Student: Which surface of the target does this antibody Fv cover?

The target is a bacterial DUF402 domain-containing protein: MRKPETMVIHYFRPPDRRLDIEADLLYQDDEVIVTSHILCGASKPLVIEGETVIDNGYRAVFAEYRKHWHDVAKIFRPEGTEQGFTGYYADINTPSEERDDGYWTKDLFLDLWISPDRSKIVVLDEDEFAEAIGNGWITEDEARSAKAELDRLIKRFHQGSFPPALLERFS

The starting binder is: VH: QVQLVQSGAEVKKPGASVKVSCKASGYTSTSANIHWVRQAPGQGLEWMGEIDPAFGLTNYNEKFNTRVTMTRDTSTSTVYMELSSLRSEDTAVYYCVLSYYTGTGSLKVYWGQGTTVTVSS VL: DIQLTQSPSFLSASVGDRVTITCSASTSLEDIEWYQQKPGKAPKLLIYTTSKLQSGVPSRFSGSGSGTEFTLTISSLQPEDFATYYCHQSDDFQHTFGQGTKLEIK

Computed backbone of the complex, before any changes:
């Protein structure tokens, strides 16, 4: 019998945006949690070089880390389209913290997109990050951690070790 | 093209402060960092810290405790490193170093010409 | 702090020799960089991401390693290769250099 293999991810984006995501649990261990859900709540699609790569209704397979300052996802078009996989998306956030009511994370305003063939990396939302710092929505320590994580992920991408091989086990 | 130009040599007495400038221009990456690295005569390289010129975020080597301050002026594309409470062992060449990855995956690293700081009574 | 220890600290060699310099880290690293420094000059990046050769660096230079052990190899020394070599890591927010390896003419 298949039991509720779901969990709730509580996503906070300062100053006041909160999103509670009920996600299918695909895998977990002491380092990482892998989930799947249908994206919602975006005010506009992410468009890279004229192609929509993320929009409401797309499916995301996220790796959420207990000790790293990011998550990373494979993004798929809605079921029934011929080209499913559109690339990778990474959020810079606080490490996912387990509580009685699910996992909690805080968005730190930096994001990455990586092309499906892993040939391109695009840094997103740097103006939002600067705004968050200027308005005090994130602390100086949080901002420093976020920038350090961004730098680490860019370095790992060029090494060929990011996105992680773990994600390739899921579709 | 990328250029890093540092301020000129300084002679200081113990207990004083020194502020070295580095004008870094010709790059566009917001993931860029500017590091400060020093080298005492006959010694190896020592990393002092870094500043993110786009956001002003700093990360200091713990060894320098509260003696180092790094700042930036976006209007002049210049970063500064100030070292206070100078000691004779702070006599060194101080380098600013710009690093970033290109879109094609190459690491770019550019060194300033170096600024000699001499601390003597 | 992550300590980087280079071996040897000094190396005397002849033109044409094959030279290997090692860099040992106190903890596992994703990768390292190698720098060359000649007297009176700023360091020059030779190798990044452990094994990738910087543009303009001769193919006699190579890097390898993983985990805690990394090497720089010069396959056939040239007169211009006599210099001090440093490894560097930026995996941790506290960046560190190795203590340096001075390569001298025998």
């Amino acid at each position: 019998m298949r039991k509720p293999e779901t969990m709730v991810i509580h996503y906070f984006r300062p100053p006041d945006r909160r999103l509670d995501i009920e996600a299918d649990l695909l895998y977990q261990d002491d380092e990482v949690i892998v989930t799947s859900h249908i994206l919602c709540g975006a005010s506009k699609p992410l468009v890279i070089e004229g192609e929509t790569v993320i929009d409401n209704g797309y499916r995301a397979v996220f790796a959420e880390y207990r000790k790293h300052w990011h998550d990373v996802a494979k993004i798929f078009r809605p079921e029934g389209t011929e080209q499913g996989f559109t690339g990778y998306y990474a959020d810079i956030n606080t490490p996912s913290e387990e509580r009685d009511d699910g996992y909690w994370t805080k968005d730190l305003f930096l994001d990455l997109w990586i092309s499906p063939d892993r040939s391109k990396i695009v840094v997103l939302d740097e103006d939002e990050f600067a705004e968050a710092i200027g308005n005090g929505w994130i602390t100086e320590d949080e901002a420093r951690s976020a920038k350090a994580e961004l730098d680490r992920l860019i370095k790992r991408f060029h090494q060929g070790s990011f996105p992680p091989a773990l994600l390739e086990r899921f579709s | 093209q990328v250029q890093l130009v540092q301020s000129g040599a300084e002679v200081k007495k113990p207990g004083a402060s020194v502020k070295v400038s580095c004008k870094a221009s010709g790059y566009t990456s917001t993931s860029a960092n500017i590091h400060w690295v020093r080298q005492a005569p006959g010694q190896g390289l020592e990393w002092m810290g870094e500043i993110d010129p786009a956001f002003g975020l700093t990360n200091y080597n713990e060894k320098f405790n509260t003696r180092v301050t790094m700042t930036r002026d976006t209007s002049t594309s210049t970063v500064y490193m100030e070292l206070s409470s100078l000691r004779s062992e702070d006599t060194a060449v101080y380098y600013c170093v710009l690093s970033y990855y290109t879109g094609t995956g190459s690491l770019k690293v550019y060194w300033g010409q170096g600024t000699t700081v001499t601390v003597s009574s | 702090d992550i300590q980087l220890t280079q071996s040897p600290s000094f190396l005397s060699a002849s033109v044409g020799d094959r030279v290997t310099i090692t860099c040992s880290a106190s903890t596992s690293l994703e990768d390292i960089e190698w720098y060359q420094q000649k007297p009176g000059k700023a360091p020059k990046l030779l190798i990044y991401t452990t094994s990738k050769l910087q543009s303009g660096v001769p193919s006699r230079f190579s890097g390898s390693g993983s985990g805690t052990e990394f090497t720089l190899t010069i396959s056939s020394l040239q007169p211009e290769d006599f210099a001090t070599y440093y490894c560097h890591q930026s995996d941790d927010f506290q960046h560190t250099f190795g203590q340096g390896t001075k390569l001298e003419i025998k």

Tutor: It covers a mostly helical surface, where charged side chains lie beside a small hydrophobic patch. All structures and binding effects here are computed predictions, not laboratory measurements. Binder residues carry a VH or VL label, the rest are the target's, and numbering is sequential along each chain.

Student: The first trial is VL E30D, in CDR-L1. The glutamate only grazes Arg156, Gln159 and Ser161. Does shortening it matter?

Tutor: Predicted binding is essentially unchanged, although the aspartate forms a salt bridge with Arg156. Only improvements enter the parent sequence, the best design so far, so glutamate stays.

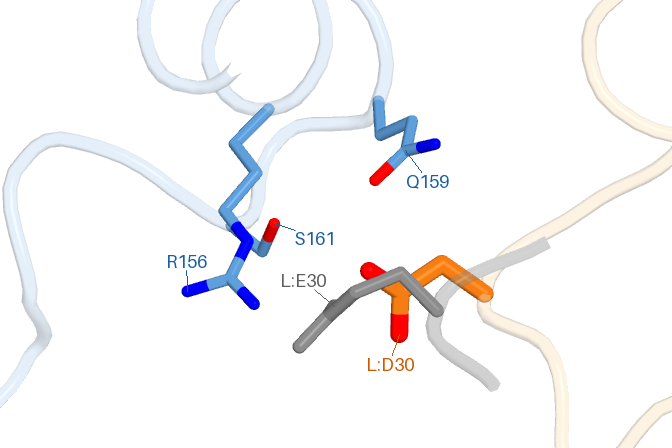
VL E30D, with the old side chain gray, the new one orange, and target Arg156, Gln159 and Ser161 blue. Here and below, any dashes link polar atoms that lie close in one sampled model; a bond that most other predictions lack is treated as absent in the text.

Student: Next door, VL Asp31 makes a salt bridge with Lys155 and a hydrogen bond to Gln159. What about D31Y?

Tutor: Predicted binding is improved, and the substitution is kept. Tyrosine gives up those polar bonds but rests against both residues, so a broad ring may suit their long side chains better.

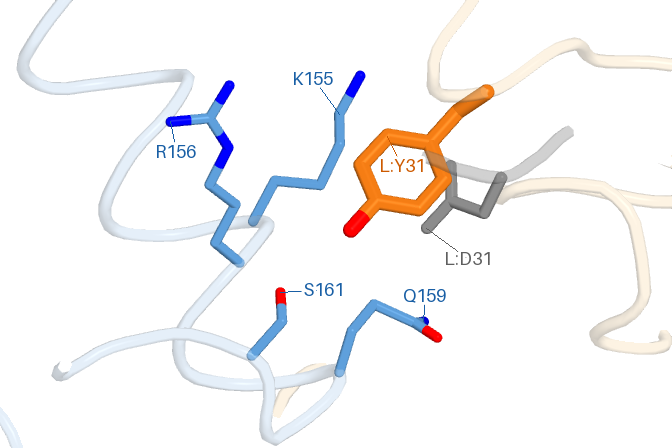
VL D31Y with target Lys155, Arg156, Gln159 and Ser161.

Student: VL Glu30 now forms a salt bridge with Arg156, and VL Lys52 in CDR-L2 hydrogen-bonds to the His158 backbone. How do E30G and K52N fare together?

Tutor: They come out far behind in the prediction. Glycine makes a backbone hydrogen bond to Gln159 but loses the salt bridge, and asparagine hardly reaches His158. Either loss could contribute.

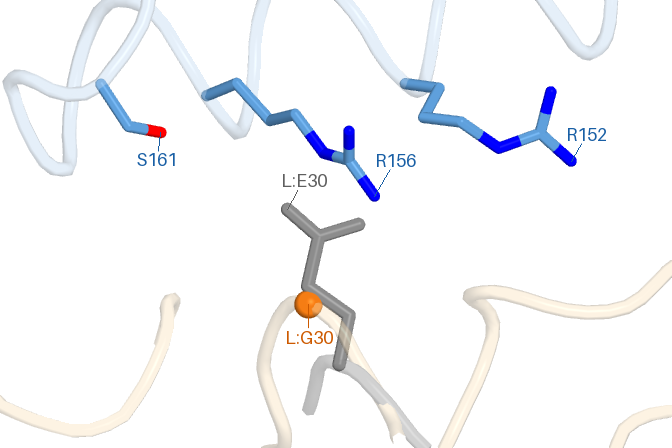
VL E30G with target Arg152, Arg156 and Ser161.

Student: What about VH A54R in CDR-H2 with VL T49L in CDR-L2? The alanine has no consistent contact, while the threonine touches Lys155 and hydrogen-bonds to Gln159.

Tutor: Predicted affinity is higher, and both enter the parent sequence. Arginine forms salt bridges with Glu126 and Asp127, and leucine lies against Lys155. Charge pairing is a plausible reason, but neither substitution is tested alone.

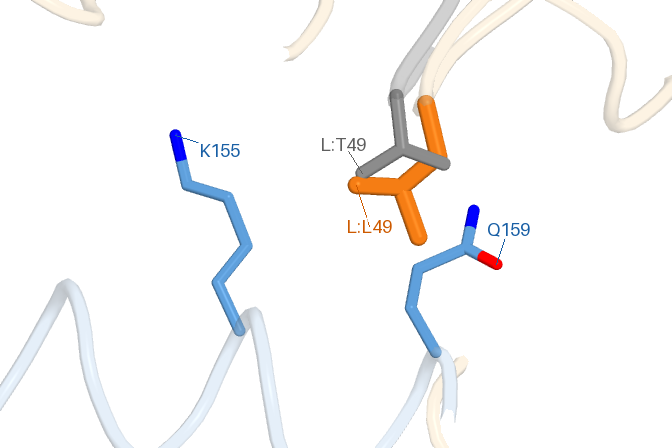
VL T49L with target Lys155 and Gln159.

Student: And VL E30L, replacing the glutamate paired with Arg156?

Tutor: Predicted binding is reduced. Leucine only brushes Arg156. Since aspartate is tolerated here, the negative charge probably matters more than side-chain length.

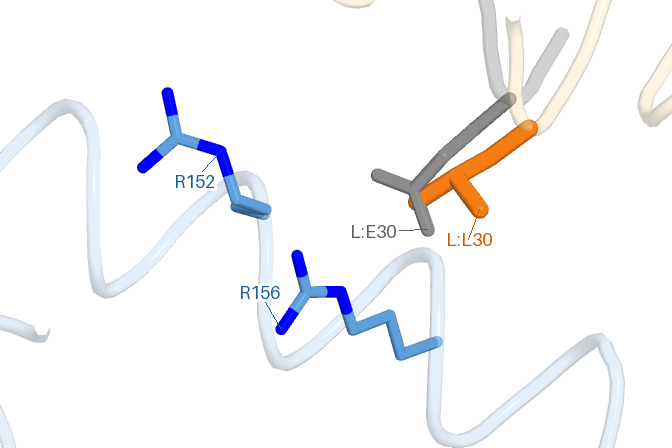
VL E30L with target Arg152 and Arg156.

Student: VH Leu57, in CDR-H2, nestles against Phe129, Ile133, Ala143 and Lys147. What does L57Y do?

Tutor: Predicted affinity is much lower. The model cannot place this binder reliably, so there are no new contacts to interpret. Perhaps tyrosine is too bulky for this hydrophobic patch.

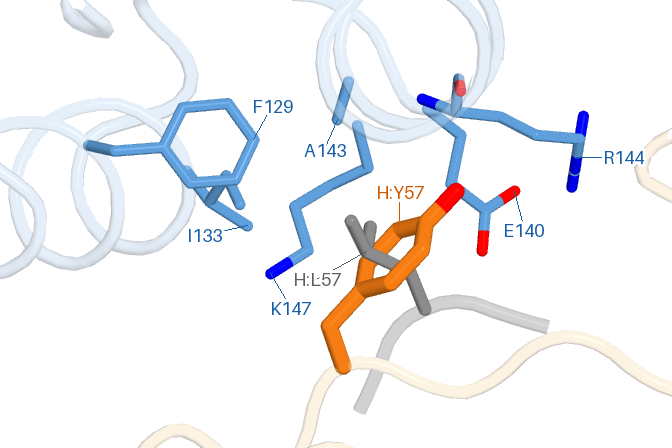
VH L57Y with target Phe129, Ile133, Ala143 and Lys147.

Student: In CDR-H3, VH Tyr101 leans on Lys155. How does Y101R compare?

Tutor: It comes out about level in the prediction, so tyrosine stays. Arginine gains a salt bridge with Asp151 but sits near the likewise positive Lys155, and hydrogen bonds elsewhere rearrange. Gains and costs may cancel.

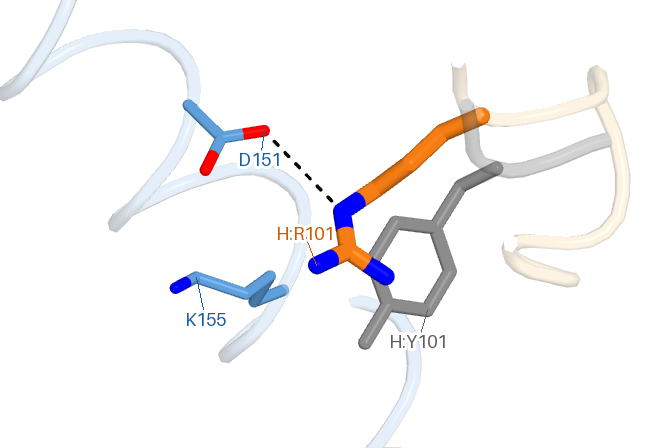
VH Y101R with target Asp151 and Lys155.

Student: What if VH L57W replaces the leucine on the Phe129 and Ile133 patch?

Tutor: Predicted binding is sharply reduced. Tryptophan reaches Phe129, Ile133 and Lys147, but not Ala143. Meanwhile VH Phe55 loses Phe129, VH Arg54 loses its bridge to Asp127, and VH Asn33 its bond to Asp151, suggesting that the large ring displaces the binder.

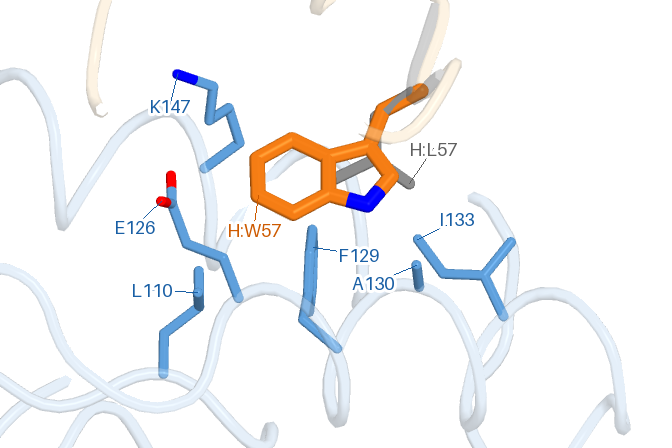
VH L57W, with the old binder laid onto the new pose, near target Phe129, Ile133 and Lys147.

Student: In the parent sequence, VH Asn33 of CDR-H1 hydrogen-bonds to Asp151. What happens with N33Q?

Tutor: Predicted affinity is about the same, and asparagine remains. Glutamine only skims Lys147 and Asp151, so that hydrogen bond seems dispensable.

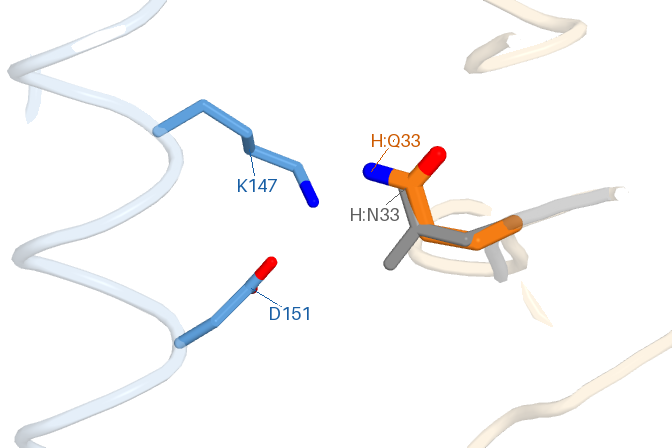
VH N33Q with target Lys147 and Asp151.

Student: How about VH L57M, exchanging the leucine on the hydrophobic patch for another nonpolar residue?

Tutor: It falls far behind in the prediction. Methionine keeps Phe129, Ala143 and Lys147 but misses Ile133. A flexible, unbranched chain may fit less snugly, though the contacts hardly explain so large a drop.

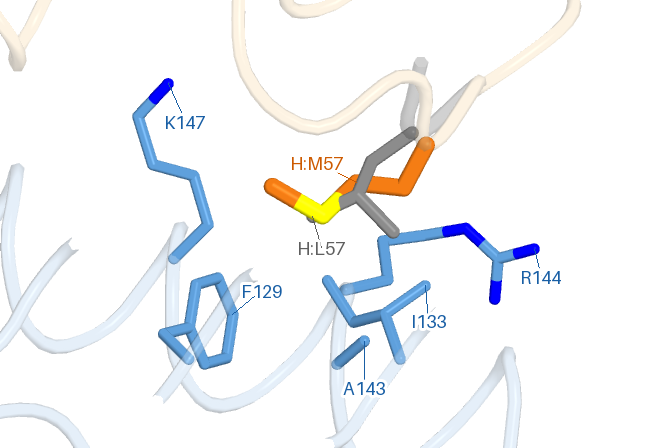
VH L57M with target Phe129, Ile133, Ala143 and Lys147.

Student: VL Phe93, in CDR-L3, sits against Arg144 and Ala148. Does F93W change anything?

Tutor: Predicted binding is effectively unchanged, so it is not kept. Tryptophan finds no lasting contact, while VL Leu49 gains His158 and VL Ser90 gains a backbone hydrogen bond with Lys155. These may compensate, or the phenylalanine may contribute little.

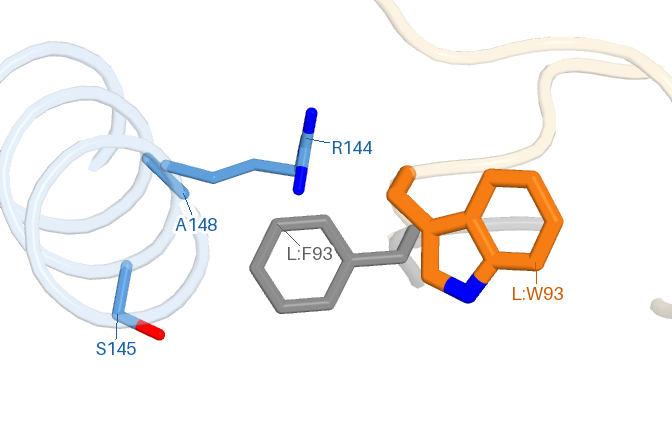
VL F93W with target Arg144, Ser145 and Ala148.

Student: The next trial combines VH N59W in CDR-H2 with VL S90E in CDR-L3. The asparagine just reaches Arg144, and the serine hydrogen-bonds to Lys155. What follows?

Tutor: The pair roughly ties with the parent sequence in the prediction, and neither is retained. Tryptophan lies along Arg144 and Lys147, and glutamate forms a salt bridge with Lys155. However, VH Thr58 loses its backbone bond with Arg144 and VL Leu49 leaves Lys155, possibly offsetting the gains.

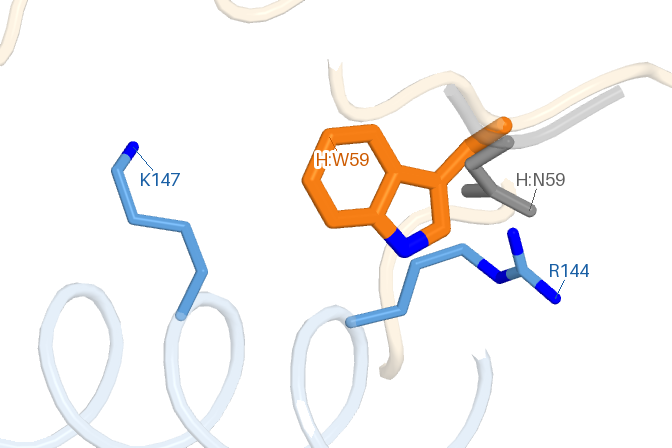
VH N59W with target Arg144 and Lys147.

Student: And VH L57I, where leucine contacts Phe129, Ile133, Ala143 and Lys147?

Tutor: It comes out ahead in the prediction and is carried forward. Isoleucine keeps those contacts and adds Arg144, while VH Thr30 settles against Glu126 and VH Asp52 against Lys147. Given tyrosine, tryptophan and methionine, the patch appears to prefer a compact, branched side chain.

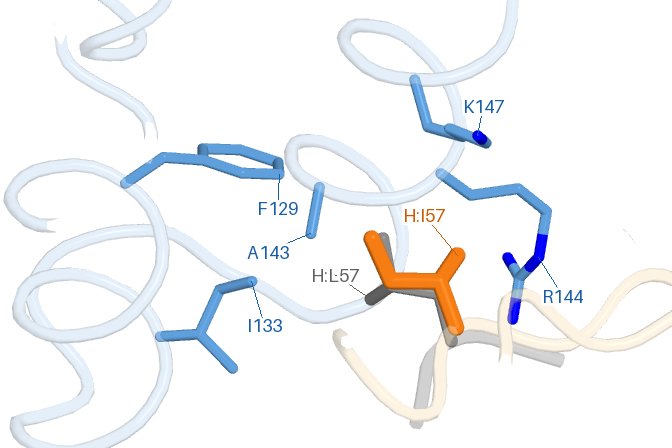
VH L57I with target Phe129, Ile133, Ala143, Arg144 and Lys147.

Student: What does VL K52Q do, given the lysine's hydrogen bond to the His158 backbone?

Tutor: Predicted affinity holds about steady, and lysine stays. Glutamine loses that bond and only grazes Gln159. This hints that E30G is the costlier half of the earlier pair, though asparagine could behave differently from glutamine.

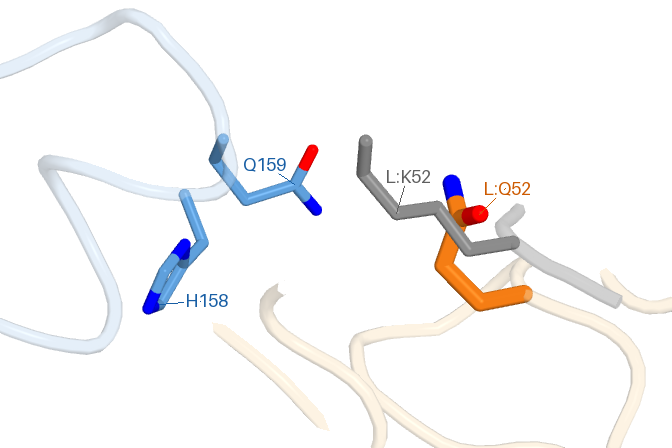
VL K52Q with target His158 and Gln159.

Student: VH Ser31 in CDR-H1 lightly contacts Lys147, Asp151 and Ile154, and VL Leu49 rests on Lys155 and Gln159. What about VH S31Y with VL L49H?

Tutor: Predicted affinity is lower. Yet tyrosine meets Val123, Glu126 and Ile154 and hydrogen-bonds to Glu126, while histidine keeps the leucine's partners and hydrogen-bonds to Gln159. VH Thr30 loses its packing against Glu126, but the contacts do not clearly explain the decline or single out either substitution.

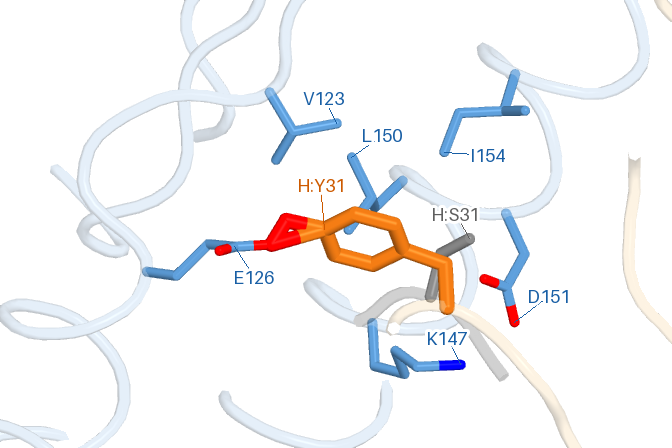
VH S31Y with target Val123, Glu126, Lys147, Asp151 and Ile154.

Student: VH Asp52, in CDR-H2, has a salt bridge with Lys147. How does D52Y fare?

Tutor: Predicted binding is about unchanged, so aspartate remains. Tyrosine still lies against Lys147 and hydrogen-bonds to Asp151, which VH Asn33 releases. New contacts from VH Phe55 to Ile133 and Lys147 may help make up for the salt bridge.

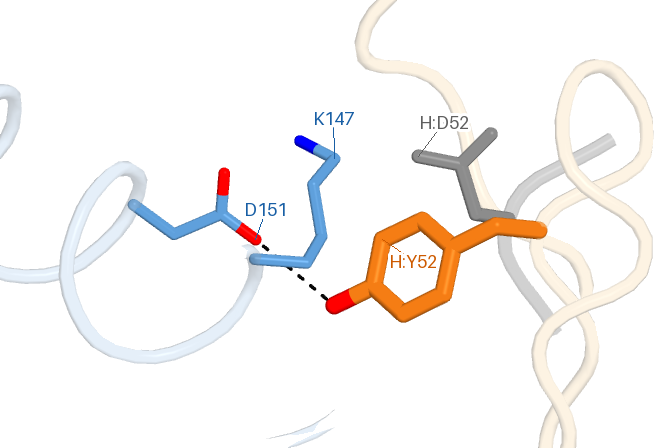
VH D52Y with target Lys147 and Asp151.

Student: VL Asp91 in CDR-L3 starts out paired with Lys155, but now only brushes it and Arg152. What about D91N?

Tutor: Predicted binding is improved, and the substitution joins the parent sequence. Asparagine merely skims Arg152. Elsewhere VL Glu30 gains a backbone hydrogen bond to Gln159, while VL Tyr31 loses a bond to Ser161 and VH Thr30 its packing against Glu126. The contacts offer no clear reason for the gain.

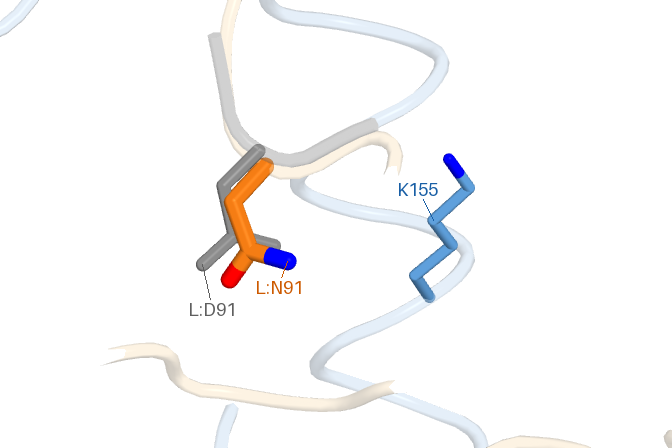
VL D91N with target Lys155.

Student: Which design is best overall?

Tutor: The one carrying VH A54R and L57I with VL D31Y, T49L and D91N, which comes out far ahead of the start in the prediction and has a confidently modelled interface.

Its sequence is: VH: QVQLVQSGAEVKKPGASVKVSCKASGYTSTSANIHWVRQAPGQGLEWMGEIDPRFGITNYNEKFNTRVTMTRDTSTSTVYMELSSLRSEDTAVYYCVLSYYTGTGSLKVYWGQGTTVTVSS VL: DIQLTQSPSFLSASVGDRVTITCSASTSLEYIEWYQQKPGKAPKLLIYLTSKLQSGVPSRFSGSGSGTEFTLTISSLQPEDFATYYCHQSNDFQHTFGQGTKLEIK

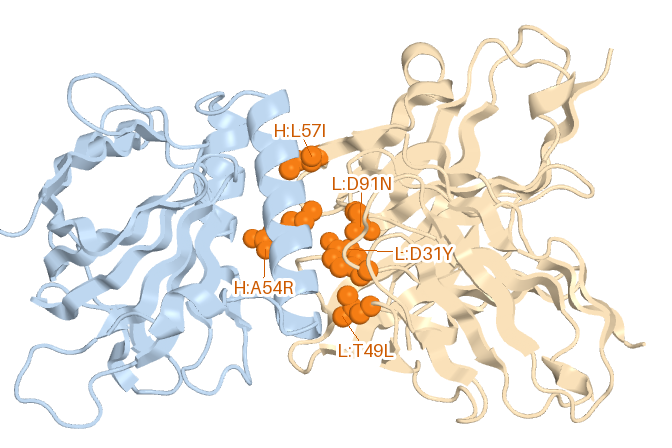
The whole final complex, with the target pale blue, the binder pale orange, and side chains that differ from the start as orange spheres.

Student: So what does this target want from a binder?

Tutor: The predictions favor a compact, branched hydrophobic residue at VH 57, with isoleucine the best of those tried, covering Phe129 and Ile133 alongside VH Phe55. They also favor an acidic residue at VL 30 facing Arg156, and tyrosine at VL 31 against Lys155 and Gln159. Arginine at VH 54, beside Glu126 and Asp127, and leucine at VL 49 are supported as a pair. At VL 91, neutral asparagine is preferred to aspartate.

The predictions argue against large rings or methionine at VH 57, removing the charge at VL 30, and combining VH Tyr31 with VL His49. Extra salt bridges or contacts do not by themselves raise predicted affinity, particularly when existing ones are lost in exchange.